Engineer: The target is a CHRD domain-containing protein from a Chitinophagaceae bacterium: MSSRLFTPFNIFKSGVIRVLAFASISLSMATGCSKDDQLTLRNEEFPITAVAGSGVSGTVFIAENLDSTFTITVKLNSTVKDTVHIMNIYNSGQSGNADISVKLVDIIGTGSAAIGETKNITQIIQNTGNYESVNYDEVLRNSKTLKVFYSKNQPDSLIAMATVGR

The starting design is a 78-residue minibinder: QELVDLIKNQDSDGFNSFLNVFSKESRKSFRKIIKLAKKPGGKKAVKKEEKKFAKALKKDGLTIESVRQVLLNRQLQQ

Folding the sequences together gives this model.
Amino acid sequence: MSSRLFTPFNIFKSGVIRVLAFASISLSMATGCSKDDQLTLRNEEFPITAVAGSGVSGTVFIAENLDSTFTITVKLNSTVKDTVHIMNIYNSGQSGNADISVKLVDIIGTGSAAIGETKNITQIIQNTGNYESVNYDEVLRNSKTLKVFYSKNQPDSLIAMATVGR
Amino acid sequence: QELVDLIKNQDSDGFNSFLNVFSKESRKSFRKIIKLAKKPGGKKAVKKEEKKFAKALKKDGLTIESVRQVLLNRQLQQ
């Protein structure tokens, strides 16, 4: 039988071989691994960027839960050991100040990466101070700012921020 | 509290949103721990899988302690 079927150069140069490799990947994905990877209905992620050279960055994940609530999970890639980093999502404010829209769970720093999870959110706080019932789509509809501060003892020391939403 | 004890008291579907922060390897190992923690006598098997989980977490920049802290905070949010 032809040795051309066993040579990597023929495989590499053929568009038909690319299709076969893609089909093999698709078949593997169809064997049920997709169920293990579909853990939430929908989710989005937004980058958290360091402020003022803090070295604190990360990602915020917003995930829709089966009960129509949503969860906000923050992973910081670097944290300050034994320091309680406070975090919130803020409404758009006047004169540069903004009220808290969503209060997030604090992250206790480890000196390395750390995670803070705020589960099963159903409401946000409006600029009026009133609570508004919201779902996954509604919380993402208007972009808001996530801010991470150095500690409870230095609550004005901003170390990281993200724009969350569309 | 031990990781196994923190997991036993939580619904398996309640981990879905949390798993998004893990790489595929860490996610697979954590799911195995969830299953083992709910079996009779599973504590020893969980301890064995925790070693694999810790190794996978290191690639994510995480530790078993960082995961424990999330699960502890869930108890406080209830």
């Amino acid at each position: 039988m032809s040795s051309r079927l066993f040579t990597p150069f023929n495989i590499f140069k053929s568009g038909v071989i690319r299709v076969l490799a893609f089909a093999s990947i698709s078949l593997s994905m169809a064997t049920g691994c997709s169920k293990d990877d579909q853990l939430t209905l929908r989710n989005e992620e937004f980058p958290i960027t360091a402020v003022a050279g803090s070295g604190v960055s990360g990602t915020v994940f917003i995930a829709e839960n089966l009960d129509s609530t949503f969860t906000i999970t923050v992973k910081l890639n670097s944290t300050v050991k034994d320091t309680v980093h406070i975090m919130n999502i803020y409404n758009s404010g006047q004169s540069g100040n903004a009220d808290i829209s969503v209060k997030l769970v604090d992250i206790i720093g480890t000196g390395s990466a750390a995670i803070g999870e705020t589960k099963n959110i159903t409401q946000i706080i409006q600029n009026t101070g009133n609570y508004e019932s919201v779902n996954y789509d509604e919380v993402l509809r208007n972009s808001k700012t996530l801010k991470v501060f150095y500690s409870k003892n230095q609550p004005d020391s901003l170390i990281a921020m993200a724009t969350v939403g569309r | 509290q031990e990781l196994v004890d923190l997991i036993k008291n939580q619904d398996s579907d309640g981990f879905n949103s949390f798993l998004n922060v893990f790489s595929k390897e860490s996610r697979k190992s954590f799911r195995k721990i969830i299953k083992l923690a709910k079996k009779p006598g599973g504590k020893k098997a969980v301890k064995k899988e925790e070693k694999k989980f810790a190794k996978a977490l290191k690639k994510d920049g995480l530790t078993i302690e960082s995961v424990r802290q999330v699960l502890l905070n869930r108890q406080l949010q209830q």

Where do they meet?

Analyst: The target offers a strand surface, including Phe61, Thr71, Thr73, Lys75, Ile115 and Glu117, beside a stretch running from the acidic Asp36 and Asp37 to Leu41. The binder's second helix touches both, its third faces the acidic pair, and later residues reach toward Ile115. Nothing here is measured in a lab: structures and outcomes alike are computer predictions.

Engineer: Does Arg31Phe, in the binder's third helix, leave binding unchanged?

Analyst: No, predicted binding goes down. Arg31 lies against the target's Asp36 and hydrogen-bonds to its backbone, while phenylalanine finds no steady partner. The salt bridge from binder Arg27 to target Asp37 also disappears. This acidic patch probably suits a positive hydrogen-bond donor better than a nonpolar ring.

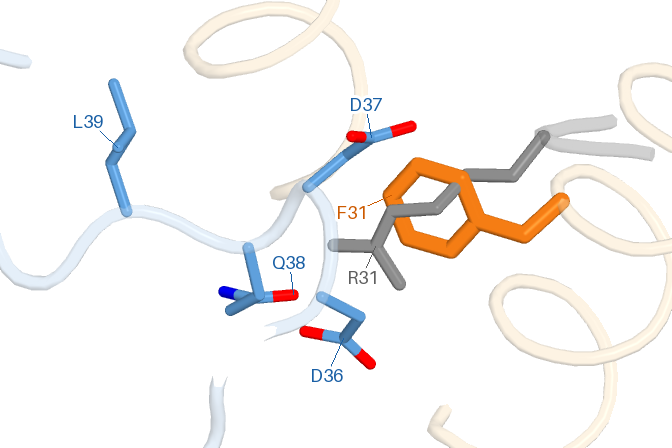
Arg31Phe beside target Asp36 and Asp37, with the old side chain gray, the new one orange and target residues blue. Throughout, dashed lines are the polar contacts of just the one model drawn; only those that persist from model to model count as bonds in the text.

Engineer: Is the Ser17Phe variant, changed in the second helix, a stronger binder than the starting design?

Analyst: No, it is predicted to be weaker. Serine rests on the target's Thr71, and phenylalanine reaches Thr73 as well. Despite that added contact, the ring may be too bulky to let the helix settle against the strands.

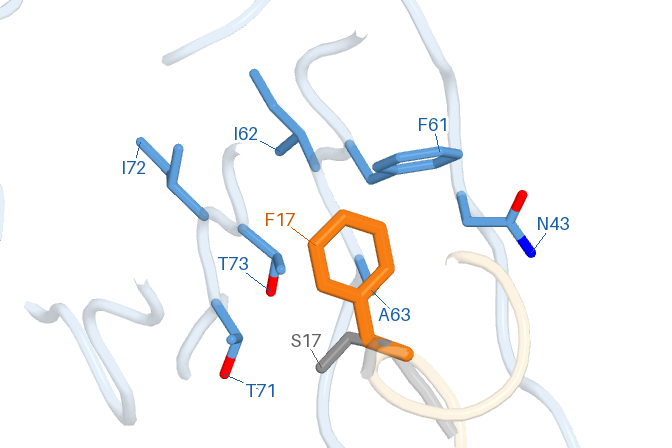
Ser17Phe near target Thr71 and Thr73, with the old binder laid onto the new pose.

Engineer: What would you expect from Phe18Leu, next door?

Analyst: Stronger binding, probably. Phenylalanine packs against the target's Ile115, whereas leucine only grazes Ile115 and Glu117. Elsewhere, binder Asp13 meets target Leu66, binder Ser17 hydrogen-bonds to Glu117, and binder Val21 reaches Lys75. Binder Asn16 loses target Leu39, and Arg31 loses its bond to Asp36. The smaller side chain may let the helix seat better. This candidate becomes the working design.

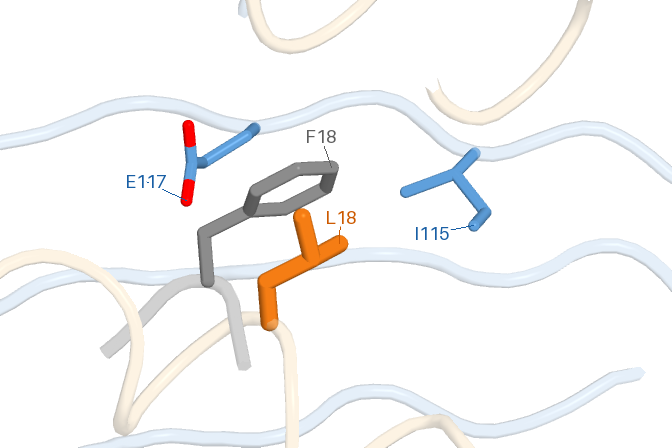
Phe18Leu beside target Ile115 and Glu117.

Engineer: Does Lys35Arg, in the binder's third helix, leave binding unchanged?

Analyst: Yes, essentially unchanged in the prediction. Lysine only brushes the target's Asp36, and arginine keeps the charge without holding any contact. Lysine stays.

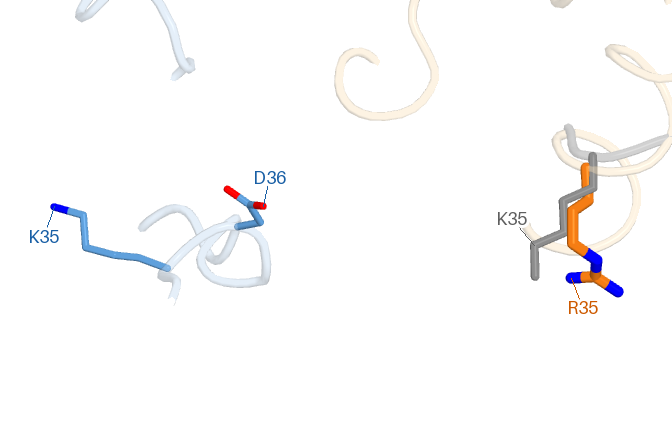
Binder Lys35Arg near the target's own Lys35 and Asp36.

Engineer: Is the Arg27Glu variant, in the same helix, a stronger binder than the working design?

Analyst: No, it is predicted to be far weaker. Neither side chain has a steady target contact in this comparison, but the binder shifts and its Val21 leaves target Lys75. Since Arg27 pairs with target Asp37 in the starting design, a plausible cause is repulsion between the new negative charge and the acidic patch.

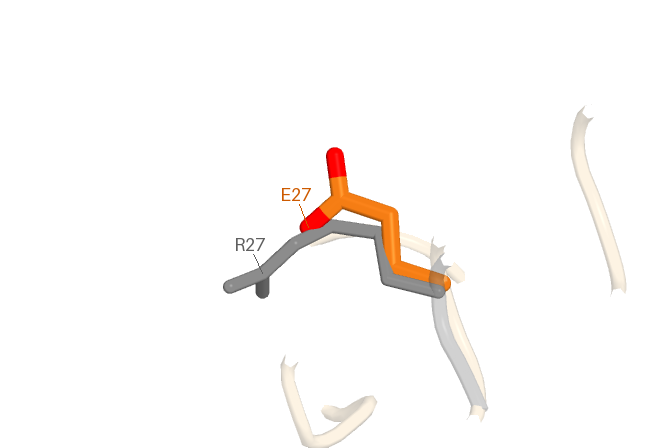
Arg27Glu, with the old binder laid onto the new pose and no target residue close enough to draw.

Engineer: What would you expect from Asn20Leu, in the second helix?

Analyst: Expect stronger binding. Asparagine skims the target's Asn43, Phe61 and Ala63, while leucine packs against Thr40 and Asn43. Binder Asn16 regains target Leu39 and hydrogen-bonds to its backbone, though binder Asp13 slips off Leu66. Leucine likely fills this partly nonpolar spot without burying a polar amide. It joins Leu18 in the working design.

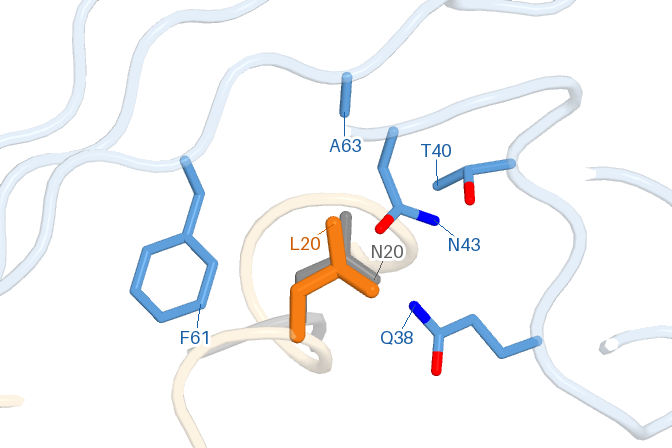
Asn20Leu among target Thr40, Asn43, Phe61 and Ala63.

Engineer: Does Arg74Phe, in the fifth helix, leave binding unchanged?

Analyst: Yes, predicted binding is about the same. Arginine forms a salt bridge with the target's Glu117 but also lies against the like-charged Lys119. Phenylalanine packs on both, so losing an attraction and a repulsion may roughly cancel. Contacts also shift elsewhere, with binder Leu20 gaining target Phe61 and binder Val70 losing Glu117. Arginine stays.

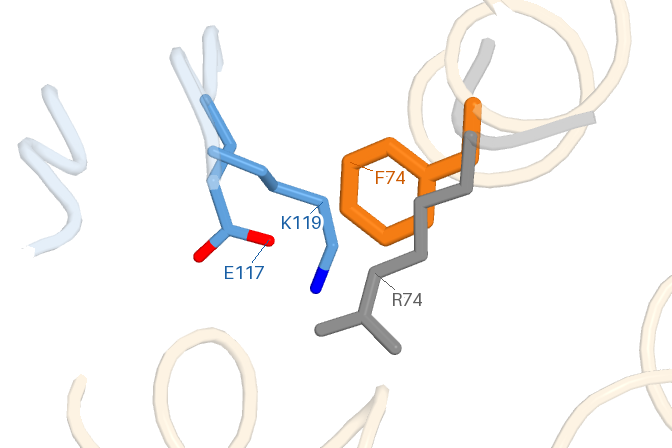
Arg74Phe beside target Glu117 and Lys119.

Engineer: Is the Asp13Met variant, in the second helix, a stronger binder?

Analyst: No, it is predicted to be equivalent. Aspartate lightly touches the target's Leu66, and methionine lies against Lys119 instead. That exchange seems to bring no advantage, so it is not kept.

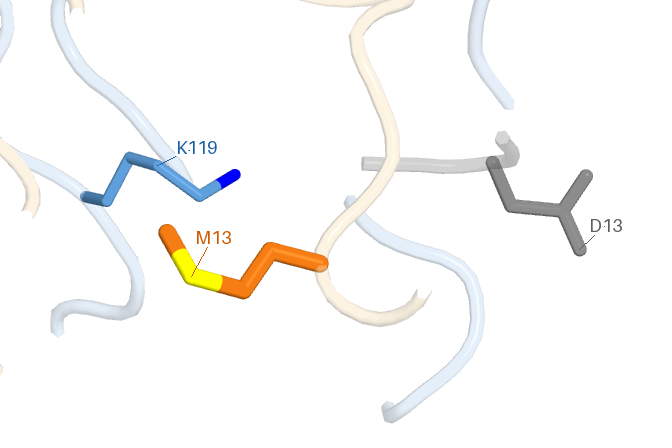
Asp13Met near target Lys119, with the old binder laid onto the new pose.

Engineer: And what would you expect from Asp13Asn?

Analyst: Roughly unchanged binding. Asparagine keeps the same faint touch on target Leu66. Together with the methionine result, this suggests that the charge at position 13 matters little. Aspartate remains.

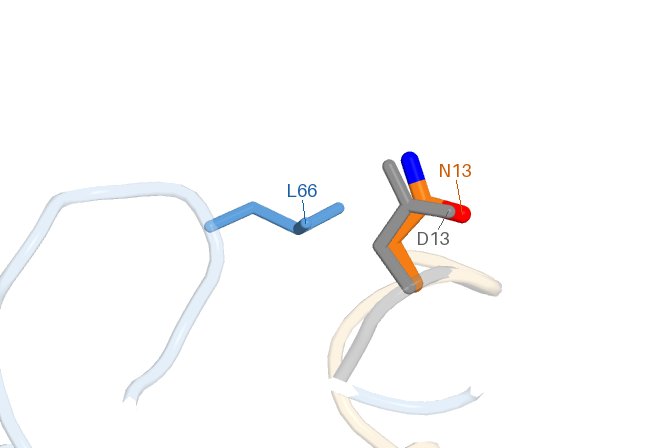
Asp13Asn beside target Leu66.

Engineer: Does Leu62Phe, in a binder loop, leave binding unchanged?

Analyst: No, predicted binding falls. Both side chains pack on the target's Lys75, Ala113 and Ile115. Binder Arg31 recovers its bond to the Asp36 backbone, but binder Val21 loses Lys75. The ring gains no new partner and perhaps fits this surface less well than leucine.

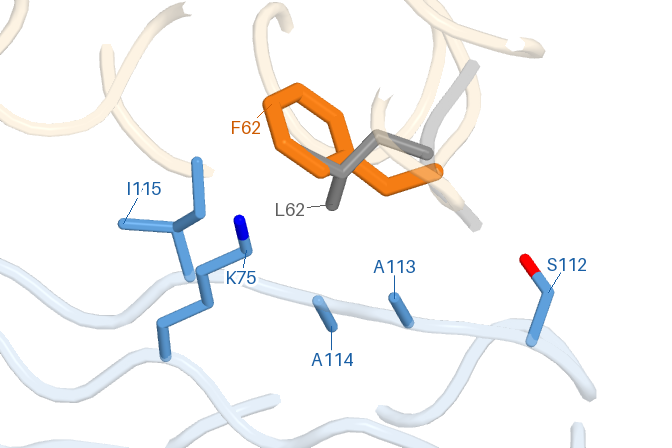
Leu62Phe against target Lys75, Ala113 and Ile115.

Engineer: Is the Arg27Gln variant a stronger binder than the working design?

Analyst: No, the two are predicted to be equivalent. Neither residue holds a steady target contact. Neutral glutamine is tolerated where glutamate is very costly, which suggests that avoiding negative charge here matters more than supplying positive charge. Arginine is retained.

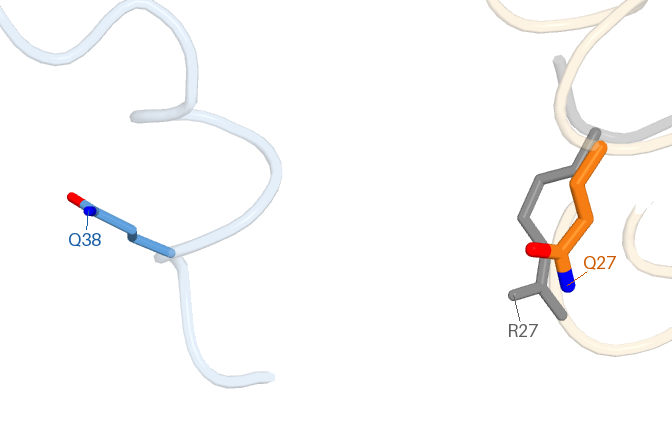
Arg27Gln near target Gln38.

Engineer: What would you expect from Asn16Glu, in the second helix?

Analyst: Likely stronger binding. Asparagine packs on the target's Leu39 and hydrogen-bonds to its backbone. Glutamate instead bonds to Thr40 and lies against Leu41. Binder Asp13, Leu20 and Lys24 pick up target Leu66, Phe61 and Asp37, respectively, while Val21 lets go of Lys75. The longer side chain may anchor the helix better along this loop. Glu16 enters the working design.

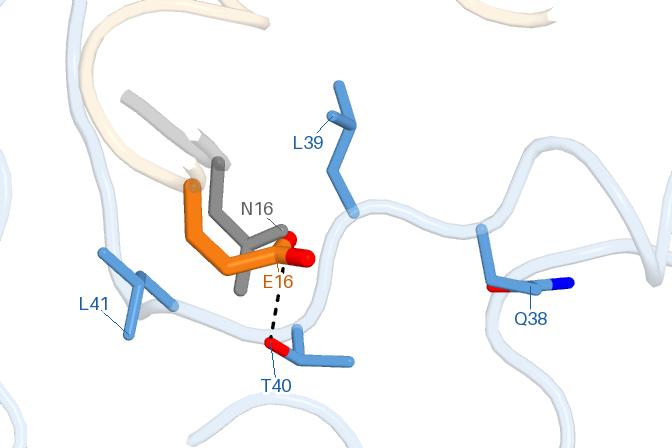
Asn16Glu along target Leu39, Thr40 and Leu41.

Engineer: Does Leu19Met, in that same helix, leave binding unchanged?

Analyst: Yes, as far as the prediction goes. Either nonpolar side chain covers the target's Leu39. Binder Glu16 adds contacts with Leu39 and Thr40, while binder Val21 loses target Thr73, with no clear net effect. Leucine stays.

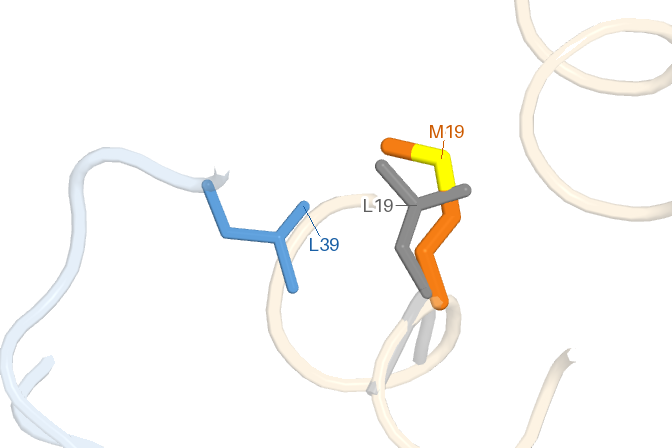
Leu19Met against target Leu39.

Engineer: Is the Ser17Pro variant a stronger binder?

Analyst: No, predicted binding is comparable. Proline keeps serine's contact with target Thr71 and adds Leu41 and Ala63, while binder Val21 trades Thr73 for Lys75. A compact residue seems to fit where phenylalanine does not, but the extra contacts bring no clear gain, so serine remains.

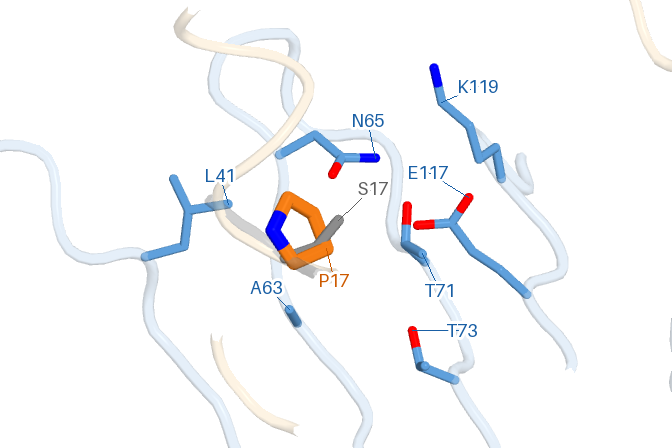
Ser17Pro near target Leu41, Ala63 and Thr71.

Engineer: What would you expect from Leu18Asn?

Analyst: Expect far weaker binding. Leucine only grazes the target's Ile115 and Glu117, yet with asparagine the binder cannot be placed reliably, so there are no new contacts to interpret. Position 18 may need a nonpolar side chain to support the helix or shield the interface, with leucine a better size than phenylalanine.

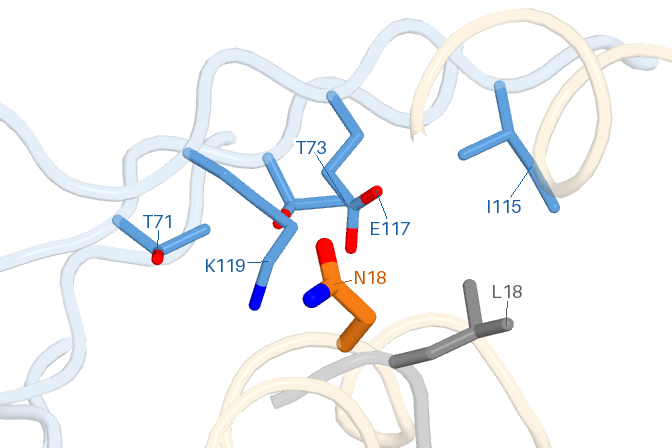
Leu18Asn near target Ile115 and Glu117, with the variant laid onto the earlier design's pose.

Engineer: Does Leu76Ile, in the fifth helix, leave binding unchanged?

Analyst: Yes, the prediction is about the same. These similar side chains both lack steady contact with the target, and leucine is kept.

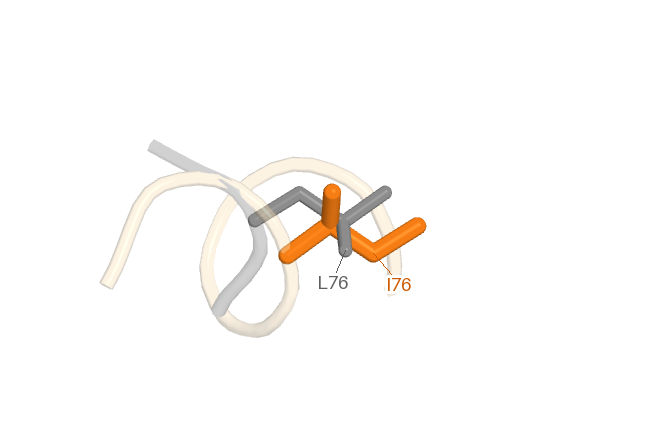
Leu76Ile, with no target residue close enough to draw.

Engineer: Is the Val70Trp variant, also in the fifth helix, a stronger binder than the working design?

Analyst: No, it is predicted to be much weaker. Valine packs on the target's Ile115 and Glu117. Tryptophan keeps Ile115 and hydrogen-bonds to Glu117, but binder Glu16 loses target Thr40 and Leu41, and binder Val21 moves from Thr73 to Lys75. The large ring probably pushes the binder out of its fit, at a cost that one hydrogen bond cannot repay.

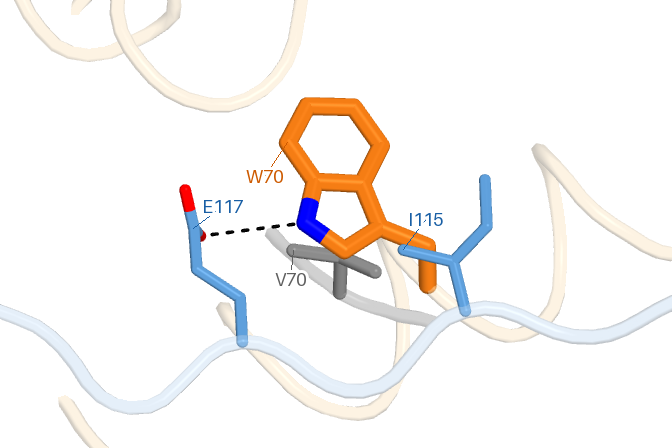
Val70Trp beside target Ile115 and Glu117.

Engineer: Which design comes out best overall?

Analyst: The one carrying Asn16Glu+Phe18Leu+Asn20Leu, all in the second helix. It has a confidently modelled interface and is predicted to bind far better than the start.

Its sequence is: QELVDLIKNQDSDGFESLLLVFSKESRKSFRKIIKLAKKPGGKKAVKKEEKKFAKALKKDGLTIESVRQVLLNRQLQQ

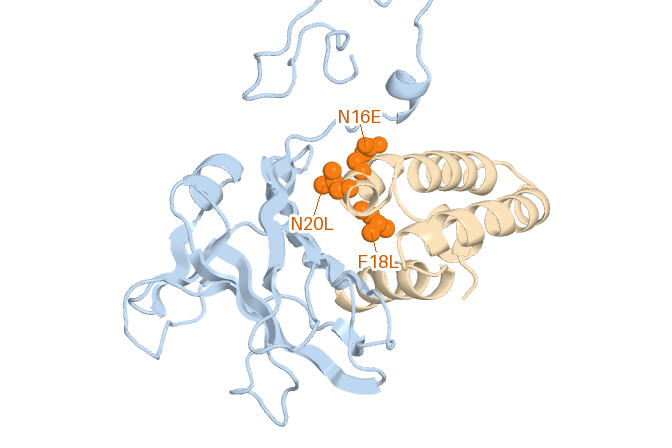
The final complex, with the target pale blue, the binder pale orange and side chains that differ from the start as orange spheres.

Engineer: So what does this target want from a binder?

Analyst: The predictions favor a second helix with modestly sized nonpolar side chains: leucine at 18, Leu19 on target Leu39, Leu20 on Leu39, Asn43 and Phe61, and Val21 on Phe61, Thr73 and Ile115. Alongside them, they favor a compact residue at 17 and glutamate at 16, reaching target Thr40 and Leu41.

Binder Leu62 and Val70 also pack around target Ile115, while the backbone of binder Asp60 bonds to Lys75. Toward the acidic patch, the final model pairs binder Arg27 with Asp37, though glutamine is tolerated, and bonds binder Arg31 to the Gln38 backbone. Binder positions 13, 35, 74 and 76 appear indifferent to the substitutions tried.

The predictions argue against aromatic bulk at binder positions 17, 18, 31, 62 and 70, a polar residue such as asparagine at 18, and negative charge at 27. A well-seated binder appears to matter more than extra contacts at any one side chain.